Q: The target is a bacterial methylated-DNA--protein-cysteine methyltransferase.

Target sequence: MPSSLSLQTAYCDCLIGTFKITADQSALLSCDVVSAWPEFQLPARADHLTISEPSDNSPLLQAACAQLNDYFAGTRRQFDLPLRWQGTAFRQRVWRTLCDIPYGEVRSYGEIAAAVGQPKAARAVGQANHHNPFLIIVPCHRVIGQSGRLVGYGAGLALKAWLLAHEQGGGKTNITCIF

Starting minibinder: MKKLTKAQQFILDGAILYAARTGDPGVIADMKELVRELARRGYLEGVDPDDPESIDRAYDELREEAERREEEAEQ

Structure prediction before any mutation:
Amino acid sequence: MPSSLSLQTAYCDCLIGTFKITADQSALLSCDVVSAWPEFQLPARADHLTISEPSDNSPLLQAACAQLNDYFAGTRRQFDLPLRWQGTAFRQRVWRTLCDIPYGEVRSYGEIAAAVGQPKAARAVGQANHHNPFLIIVPCHRVIGQSGRLVGYGAGLALKAWLLAHEQGGGKTNITCIF
Amino acid sequence: MKKLTKAQQFILDGAILYAARTGDPGVIADMKELVRELARRGYLEGVDPDDPESIDRAYDELREEAERREEEAEQ
């Protein structure tokens, strides 16, 4: 595929950490936290947010960074970004189904398994959830265990719990700013 | 002793408050495992990661401080 030969990368410093975003000329390929807590580093203040990009000719990466920042600021609840899915047919069905979970809501792994037409596949849904290529944008943090456990979030439980609190507060999470 | 950055503290506060507000024993257990890991990595002075009572006290203190910081920020 010619677009797979033209990979571009940006590092987006957001409220809760630095995201590495990759894209070809027409769609995002990945969005990941560079380090998670305790496996991730967070900026000390919001005004340290920067958009790192190879050039000014990457409007898709600029849009992705802007939408992420809007989400963390509480002004955006849905992403409008073209995504290029890479994975098994089952994993892609799971990821697309995750996008149907409304902002501020949660589903169990079993509920997602039923929604994709394979109600006995909750464990496989968990594996697909763990391999989500578009952190935040595809809302795998909105899937929880039947017991309420936050298991299976690749970016760490602290981030998952924070994201759920952020969304349940309607984006009005209190932010202590040192600026 | 390692110190959490203000951003790390902000994330920790949000996670702890989420657990406290849901009241779900599973979520609280998950956050106590997080507290134990922080103690193991040297972020929590005077906290013994191998002592469950020490972890319980540390969790309660973190929750109280998170609540205080949130309340002050709403002023």
């Amino acid at each position: 595929m010619p677009s797979s030969l033209s990979l571009q990368t940006a590092y987006c410093d957001c409220l809760i950490g630095t995201f590495k975003i990759t894209a070809d000329q027409s769609a995002l390929l990945s969005c990941d936290v560079v380090s998670a807590w305790p496996e991730f580093q967070l900026p000390a203040r919001a005004d340290h947010l920067t958009i790192s990009e190879p050039s000014d000719n990457s409007p898709l990466l600029q849009a992705a960074c802007a939408q992420l920042n809007d989400y963390f600021a509480g002004t955006r609840r849905q992403f409008d970004l073209p995504l290029r899915w890479q994975g098994t047919a089952f994993r892609q069905r799971v990821w697309r189904t995750l996008c149907d979970i409304p902002y501020g809501e949660v589903r169990s792994y079993g509920e997602i398994a039923a929604a994709v037409g394979q109600p006995k596949a909750a464990r496989a849904v968990g594996q697909a959830n763990h391999h989500n290529p578009f952190l935040i944008i595809v809302p795998c943090h909105r899937v929880i265990g039947q017991s309420g456990r936050l298991v299976g979030y690749g970016a760490g439980l602290a981030l998952k719990a924070w994201l759920l609190a952020h969304e349940q507060g309607g984006g009005k999470t209190n932010i202590t700013c040192i600026f | 002793m390692k110190k959490l950055t203000k951003a790390q503290q902000f994330i920790l506060d949000g996670a702890i408050l989420y657990a406290a507000r849901t009241g779900d024993p599973g979520v609280i257990a998950d956050m106590k495992e997080l507290v134990r890991e922080l103690a193991r990595r040297g972020y929590l002075e005077g906290v013994d990661p191998d002592d469950p009572e020490s972890i319980d006290r540390a969790y309660d203190e973190l929750r109280e401080e998170a609540e205080r910081r949130e309340e002050e920020a709403e002023q």

A: All structures and binding outcomes here are computer predictions, not measurements.

Q: The first round changes the binder's A to Q at position 7, in helix 1. Does it hold the target as well as before?

A: Yes, and it is predicted to hold better. A7 has no consistent partner, whereas Q7 lies against the target's I16 and hydrogen-bonds to the backbone of neighboring L15. Glutamine's reach and amide tip probably suit this loop, which offers both a greasy side chain and an available backbone. This becomes the running best.

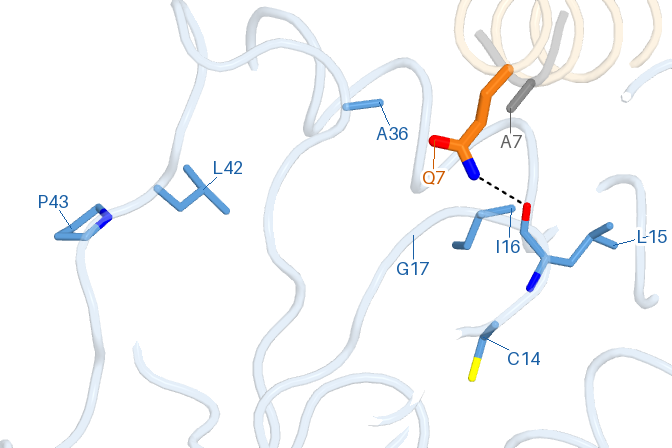
A to Q at position 7 beside target L15 and I16, with the old side chain gray, the new one orange and target residues blue. Dashes in these pictures mark polar contacts in a single prediction; the text counts only contacts that most of the models share.

Q: Does G to S at position 14, also in helix 1, improve binding?

A: No, predicted binding is far worse. G14 only grazes the target's helical A161, W162 and A165, and with serine the model finds no reliable placement for the binder. The helices may pass too close here to admit even a small side chain. Glycine stays.

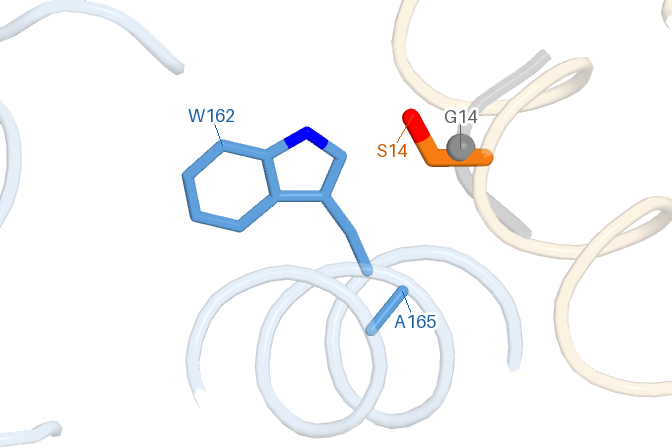
G to S at position 14, with target W162 and A165.

Q: Is K to R at position 6 likely to gain or lose affinity?

A: Likely neither; predicted affinity holds. Both long, positive side chains merely brush the target's I178 from helix 1, so little changes. The replacement is not kept.

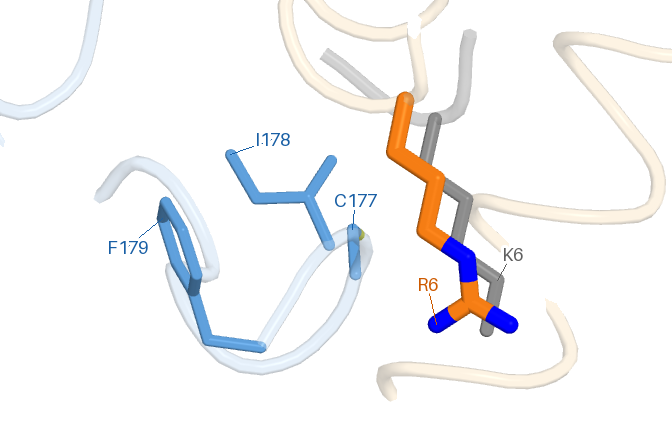
K to R at position 6, with target C177, I178 and F179.

Q: With A to D at position 73, in helix 3, is the grip as good as before?

A: No, the modelled grip is weaker. A73 rests against the target's N174, while aspartate loses that contact and just skims C177. A charged group, costly to strip of water, may fit this spot less well than a methyl. Alanine remains.

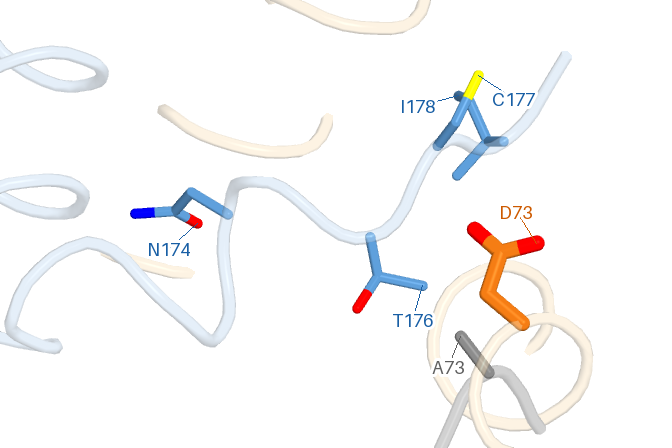
A to D at position 73, near target N174 and C177.

Q: Does F to R at position 10, back in helix 1, make the binder bind better?

A: No, it is predicted to bind far worse. F10 nestles among the target's L15, W162, T173, N174, C177 and I178, and the arginine variant has no dependable bound arrangement. This largely nonpolar patch probably favors an aromatic ring over a charge. The running best stands.

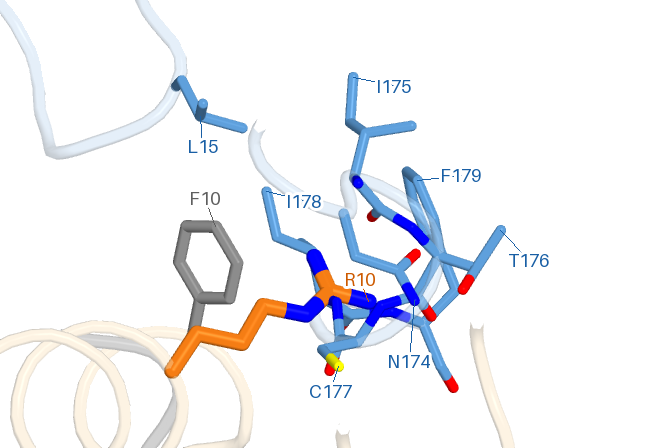
F to R at position 10, overlaid on the earlier design's pose, with target L15, N174, C177 and I178.

Q: Assess F to S at position 10: gain or loss?

A: A large predicted loss. Serine is small and polar, with nothing to replace the ring's contact with target L15, W162 and I178, and again the complex cannot be placed with confidence. Arginine's charge therefore seems not to be the whole story; losing the ring probably matters in itself. F10 stays.

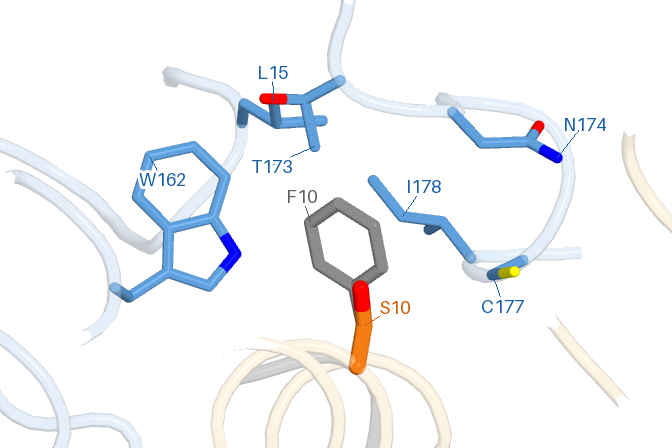
F to S at position 10, overlaid on the earlier design's pose, with target L15, W162 and I178.

Q: The next round combines K to R at position 6 with R to K at position 41, in helix 2. Does the binder hold on as well?

A: Yes, and better, by prediction. R6 now settles against the target's I178, which lysine only brushed. K41 makes lighter contact with target E39 than arginine did, and grazes F40. The position 6 replacement was neutral alone, and these small shifts do not clearly explain the gain, so the credit belongs to the pair. Both join the running best.

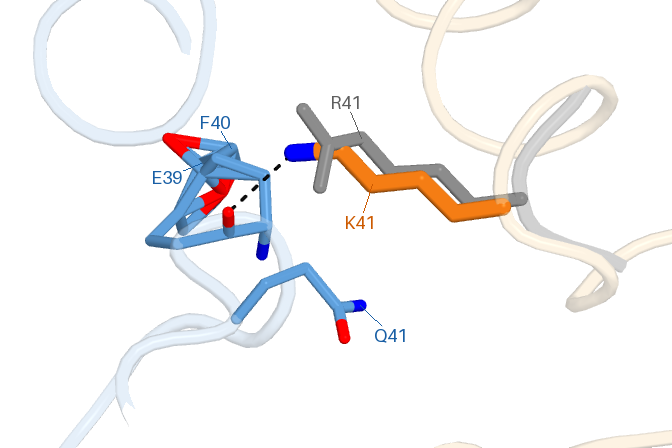
R to K at position 41, with target E39, F40 and Q41.

Q: Does Q to L at position 7 strengthen binding?

A: No, computed binding drops. Leucine still leans on the target's I16, but its hydrocarbon side chain cannot hydrogen-bond to the backbone of L15. That suggests the amide, beyond simple bulk, is what makes glutamine useful. Q7 is retained.

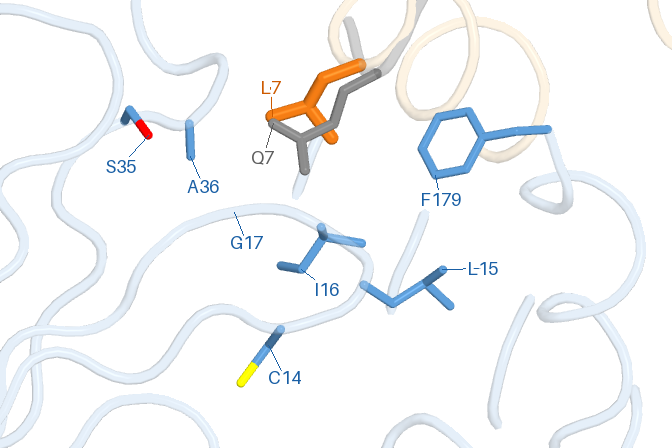
Q to L at position 7, beside target L15 and I16.

Q: Is affinity likely to rise or fall with Q to Y at position 7 plus A to I at position 15?

A: It is expected to fall sharply. In the running best, Q7 engages the target's L15 and I16, and the binder's A15, in helix 1, sits against target A158. With both enlarged, no convincing complex emerges. A rigid tyrosine may miss the backbone bond, or branched isoleucine may crowd the target helix, but the two effects cannot be separated. Neither is kept.

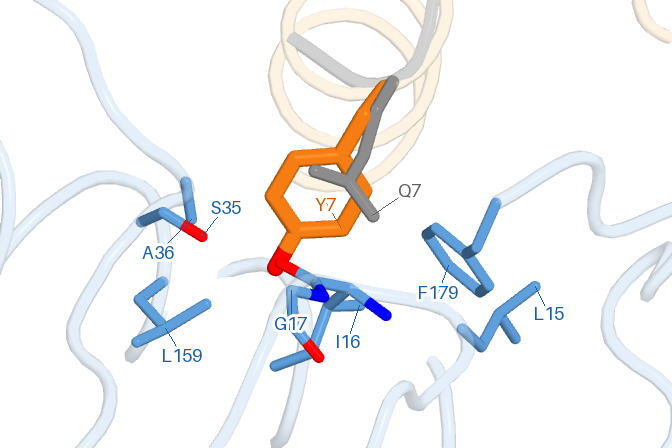
Q to Y at position 7, overlaid on the earlier design's pose, with target L15, I16 and G17.

Q: After D to L at position 24, in the loop before helix 2, is the hold as good?

A: Yes, and the prediction is that it improves. D24 hardly reaches the target's S147 and G148, whereas L24 lies against G148. Glycine leaves its backbone exposed, a surface that leucine can plausibly cover more comfortably than a charged aspartate.

The neighbors adjust too. The binder's V27 meets G148, and its G26 trades a hydrogen bond with target R149 for a backbone-to-backbone bond with S147, while its Y18 loses touch with target L150. The gain may reflect this whole resettling. L24 enters the running best.

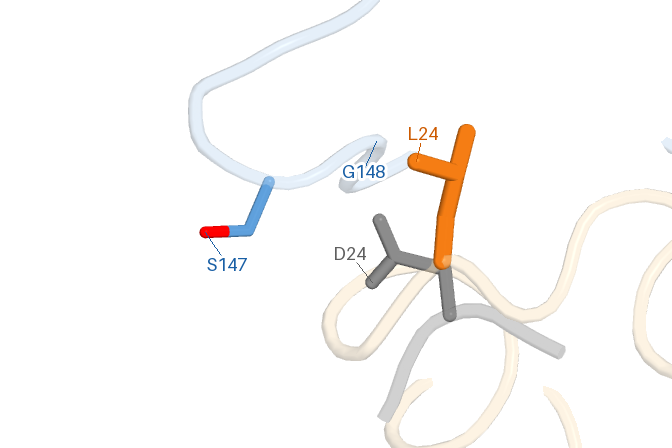
D to L at position 24, with target S147 and G148.

Q: Do Q to G at position 8 and Y to W at position 18, both in helix 1, improve binding?

A: No, modelled binding is much worse. Q8 lies along the target's W37 and P38, while glycine scarcely touches W37 and also tends to loosen helices. W18 keeps tyrosine's contacts with target A161, L164 and A165, adds L150 and I175, and hydrogen-bonds to Q168. The binder's L24 also reaches target F179.

However, the binder's F10 slips off target T173 and I178, and its A73 loses a backbone hydrogen bond to N174. Either replacement could be responsible, and new contacts in one place evidently do not guarantee a better interface. Both are dropped.

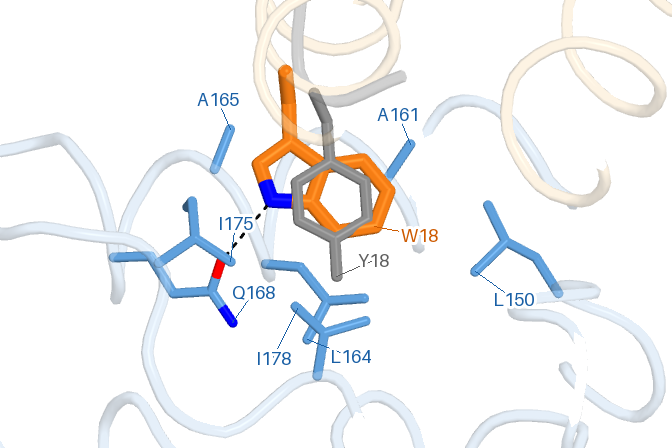
Y to W at position 18, with target L150, A161, L164, A165 and Q168.

Q: Assess Q to L at position 7 together with G to A at position 26, in helix 2.

A: The pair is likely to lose affinity. L7 again gives up the bond to the target's L15. A26 touches target S147 and R149 but lacks glycine's backbone bond to S147. Elsewhere, the binder's L12 and L34 leave target W37 and its Y43 leaves P38, although Y18 gains target L150 and L34 gains F40. Leucine was already unfavorable alone, so alanine's share is unclear. The running best is unchanged.

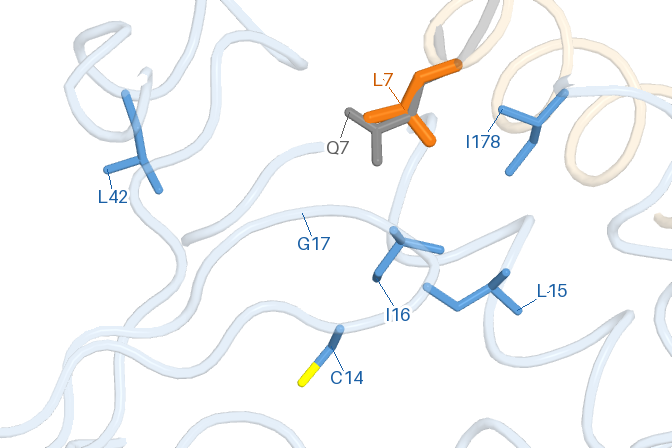
Q to L at position 7, with target C14, L15, I16 and G17.

Q: Does the binder hold on as well with P to A at position 25?

A: Yes, just as well in the model. At the start of helix 2, either residue makes only glancing contact with the target's S147, so proline's ring appears dispensable for binding. With no gain, P25 stays.

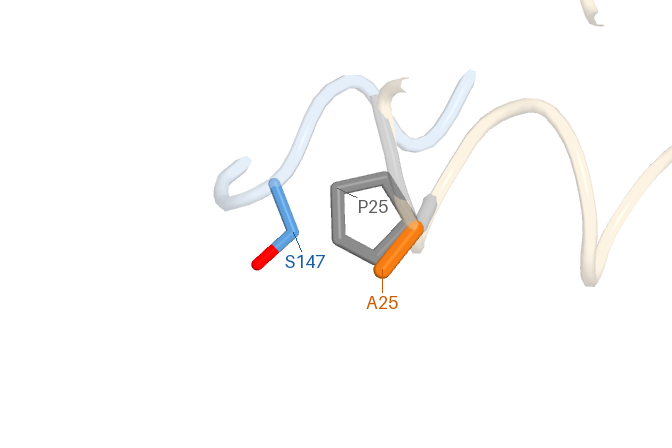
P to A at position 25, near target S147.

Q: Does M to I at position 31, in helix 2, raise binding?

A: No, predicted binding stays about the same. M31 presses against the target's L157 and A161, while the shorter, branched isoleucine only skims L150 and A161. The binder's F10 also loses target T173, and its A73 loses the bond to N174. The contacts do not explain why these losses cost so little. Methionine is kept.

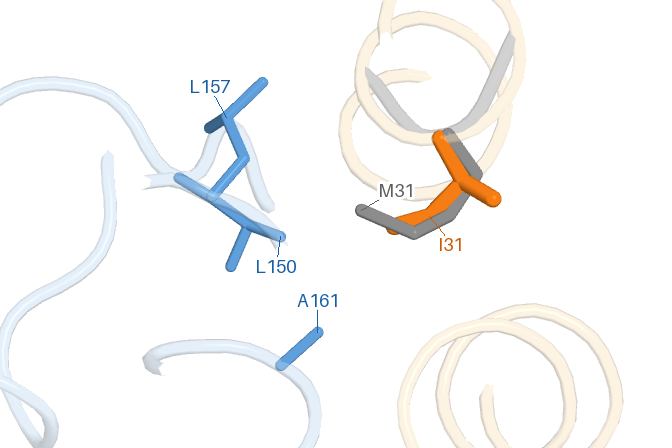
M to I at position 31, with target L150, L157 and A161.

Q: Is K to R at position 41 likely to gain or lose affinity?

A: Neither; it is expected to hold. K41 now rests against the target's E39, and restoring arginine turns that into a salt bridge, while the binder's R6 picks up target F179. Salt bridges near water often add little. This neutral reversal also argues against crediting lysine alone for the earlier paired gain. K41 remains.

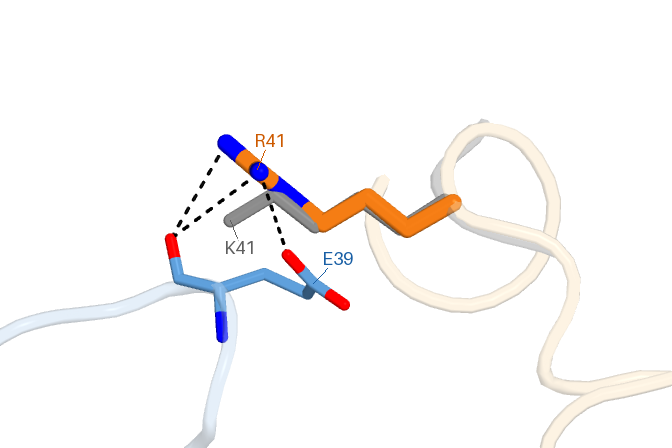
K to R at position 41, beside target E39.

Q: Does F to A at position 10 leave the hold as good as before?

A: No, it is predicted to hold less well. The ring's contacts with target L15, W162, T173 and I178 give way to contact with F179, and the binder's A73 loses its bond to N174. Alanine probably leaves the patch underfilled. The drop is milder than with arginine or serine, perhaps because alanine is nonpolar, though the running best has also changed since then. F10 stays.

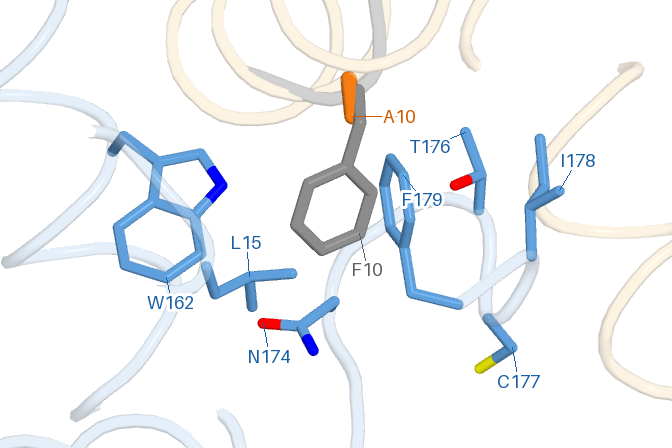
F to A at position 10, with target L15, W162, I178 and F179.

Q: Which design is best overall?

A: The one from the position 24 round, carrying R6, Q7, L24 and K41. Its interface is modelled with confidence, and its predicted binding is far better than the starting design's.

Final sequence: MKKLTRQQQFILDGAILYAARTGLPGVIADMKELVRELARKGYLEGVDPDDPESIDRAYDELREEAERREEEAEQ

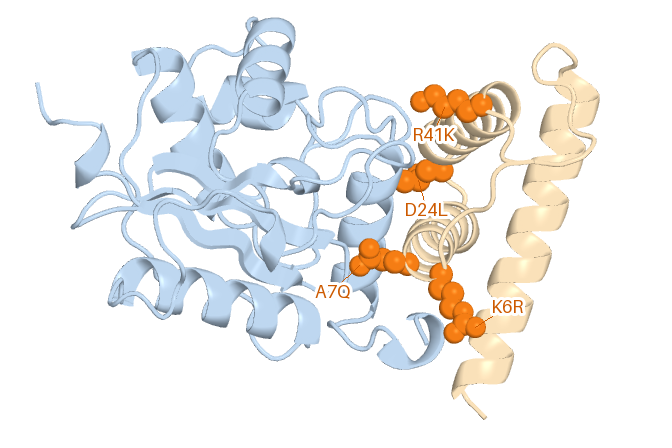
The whole final complex, with the target pale blue, the binder pale orange and side chains that differ from the start as orange spheres.

Q: What does this target want from a binder?

A: On helix 1, the predictions favor phenylalanine at 10 against the target's L15 and W162, glutamine at 7 to bond with the L15 backbone, and glycine at 14 beside the target helix. They also favor leucine at 24 over target G148, and alanine at 73 against N174.

Other contacts persist in the best model but were not varied alone. The binder's I11, A15, Y18 and L34 cover the target helix from A158 to Q168, and its Q8, L12 and L38 surround target W37. Its G26 bonds to the backbone of target S147, and its D30 forms a salt bridge with R149 and bonds to the L150 backbone.

Conservative replacements look tolerable at binder positions 6, 25, 31 and 41. The predictions argue against a small or charged residue at 10, serine at 14, leucine at 7, and aspartate at 24 or 73. Bulkier residues at 15 or 18 deserve caution, though they lost ground only in combinations.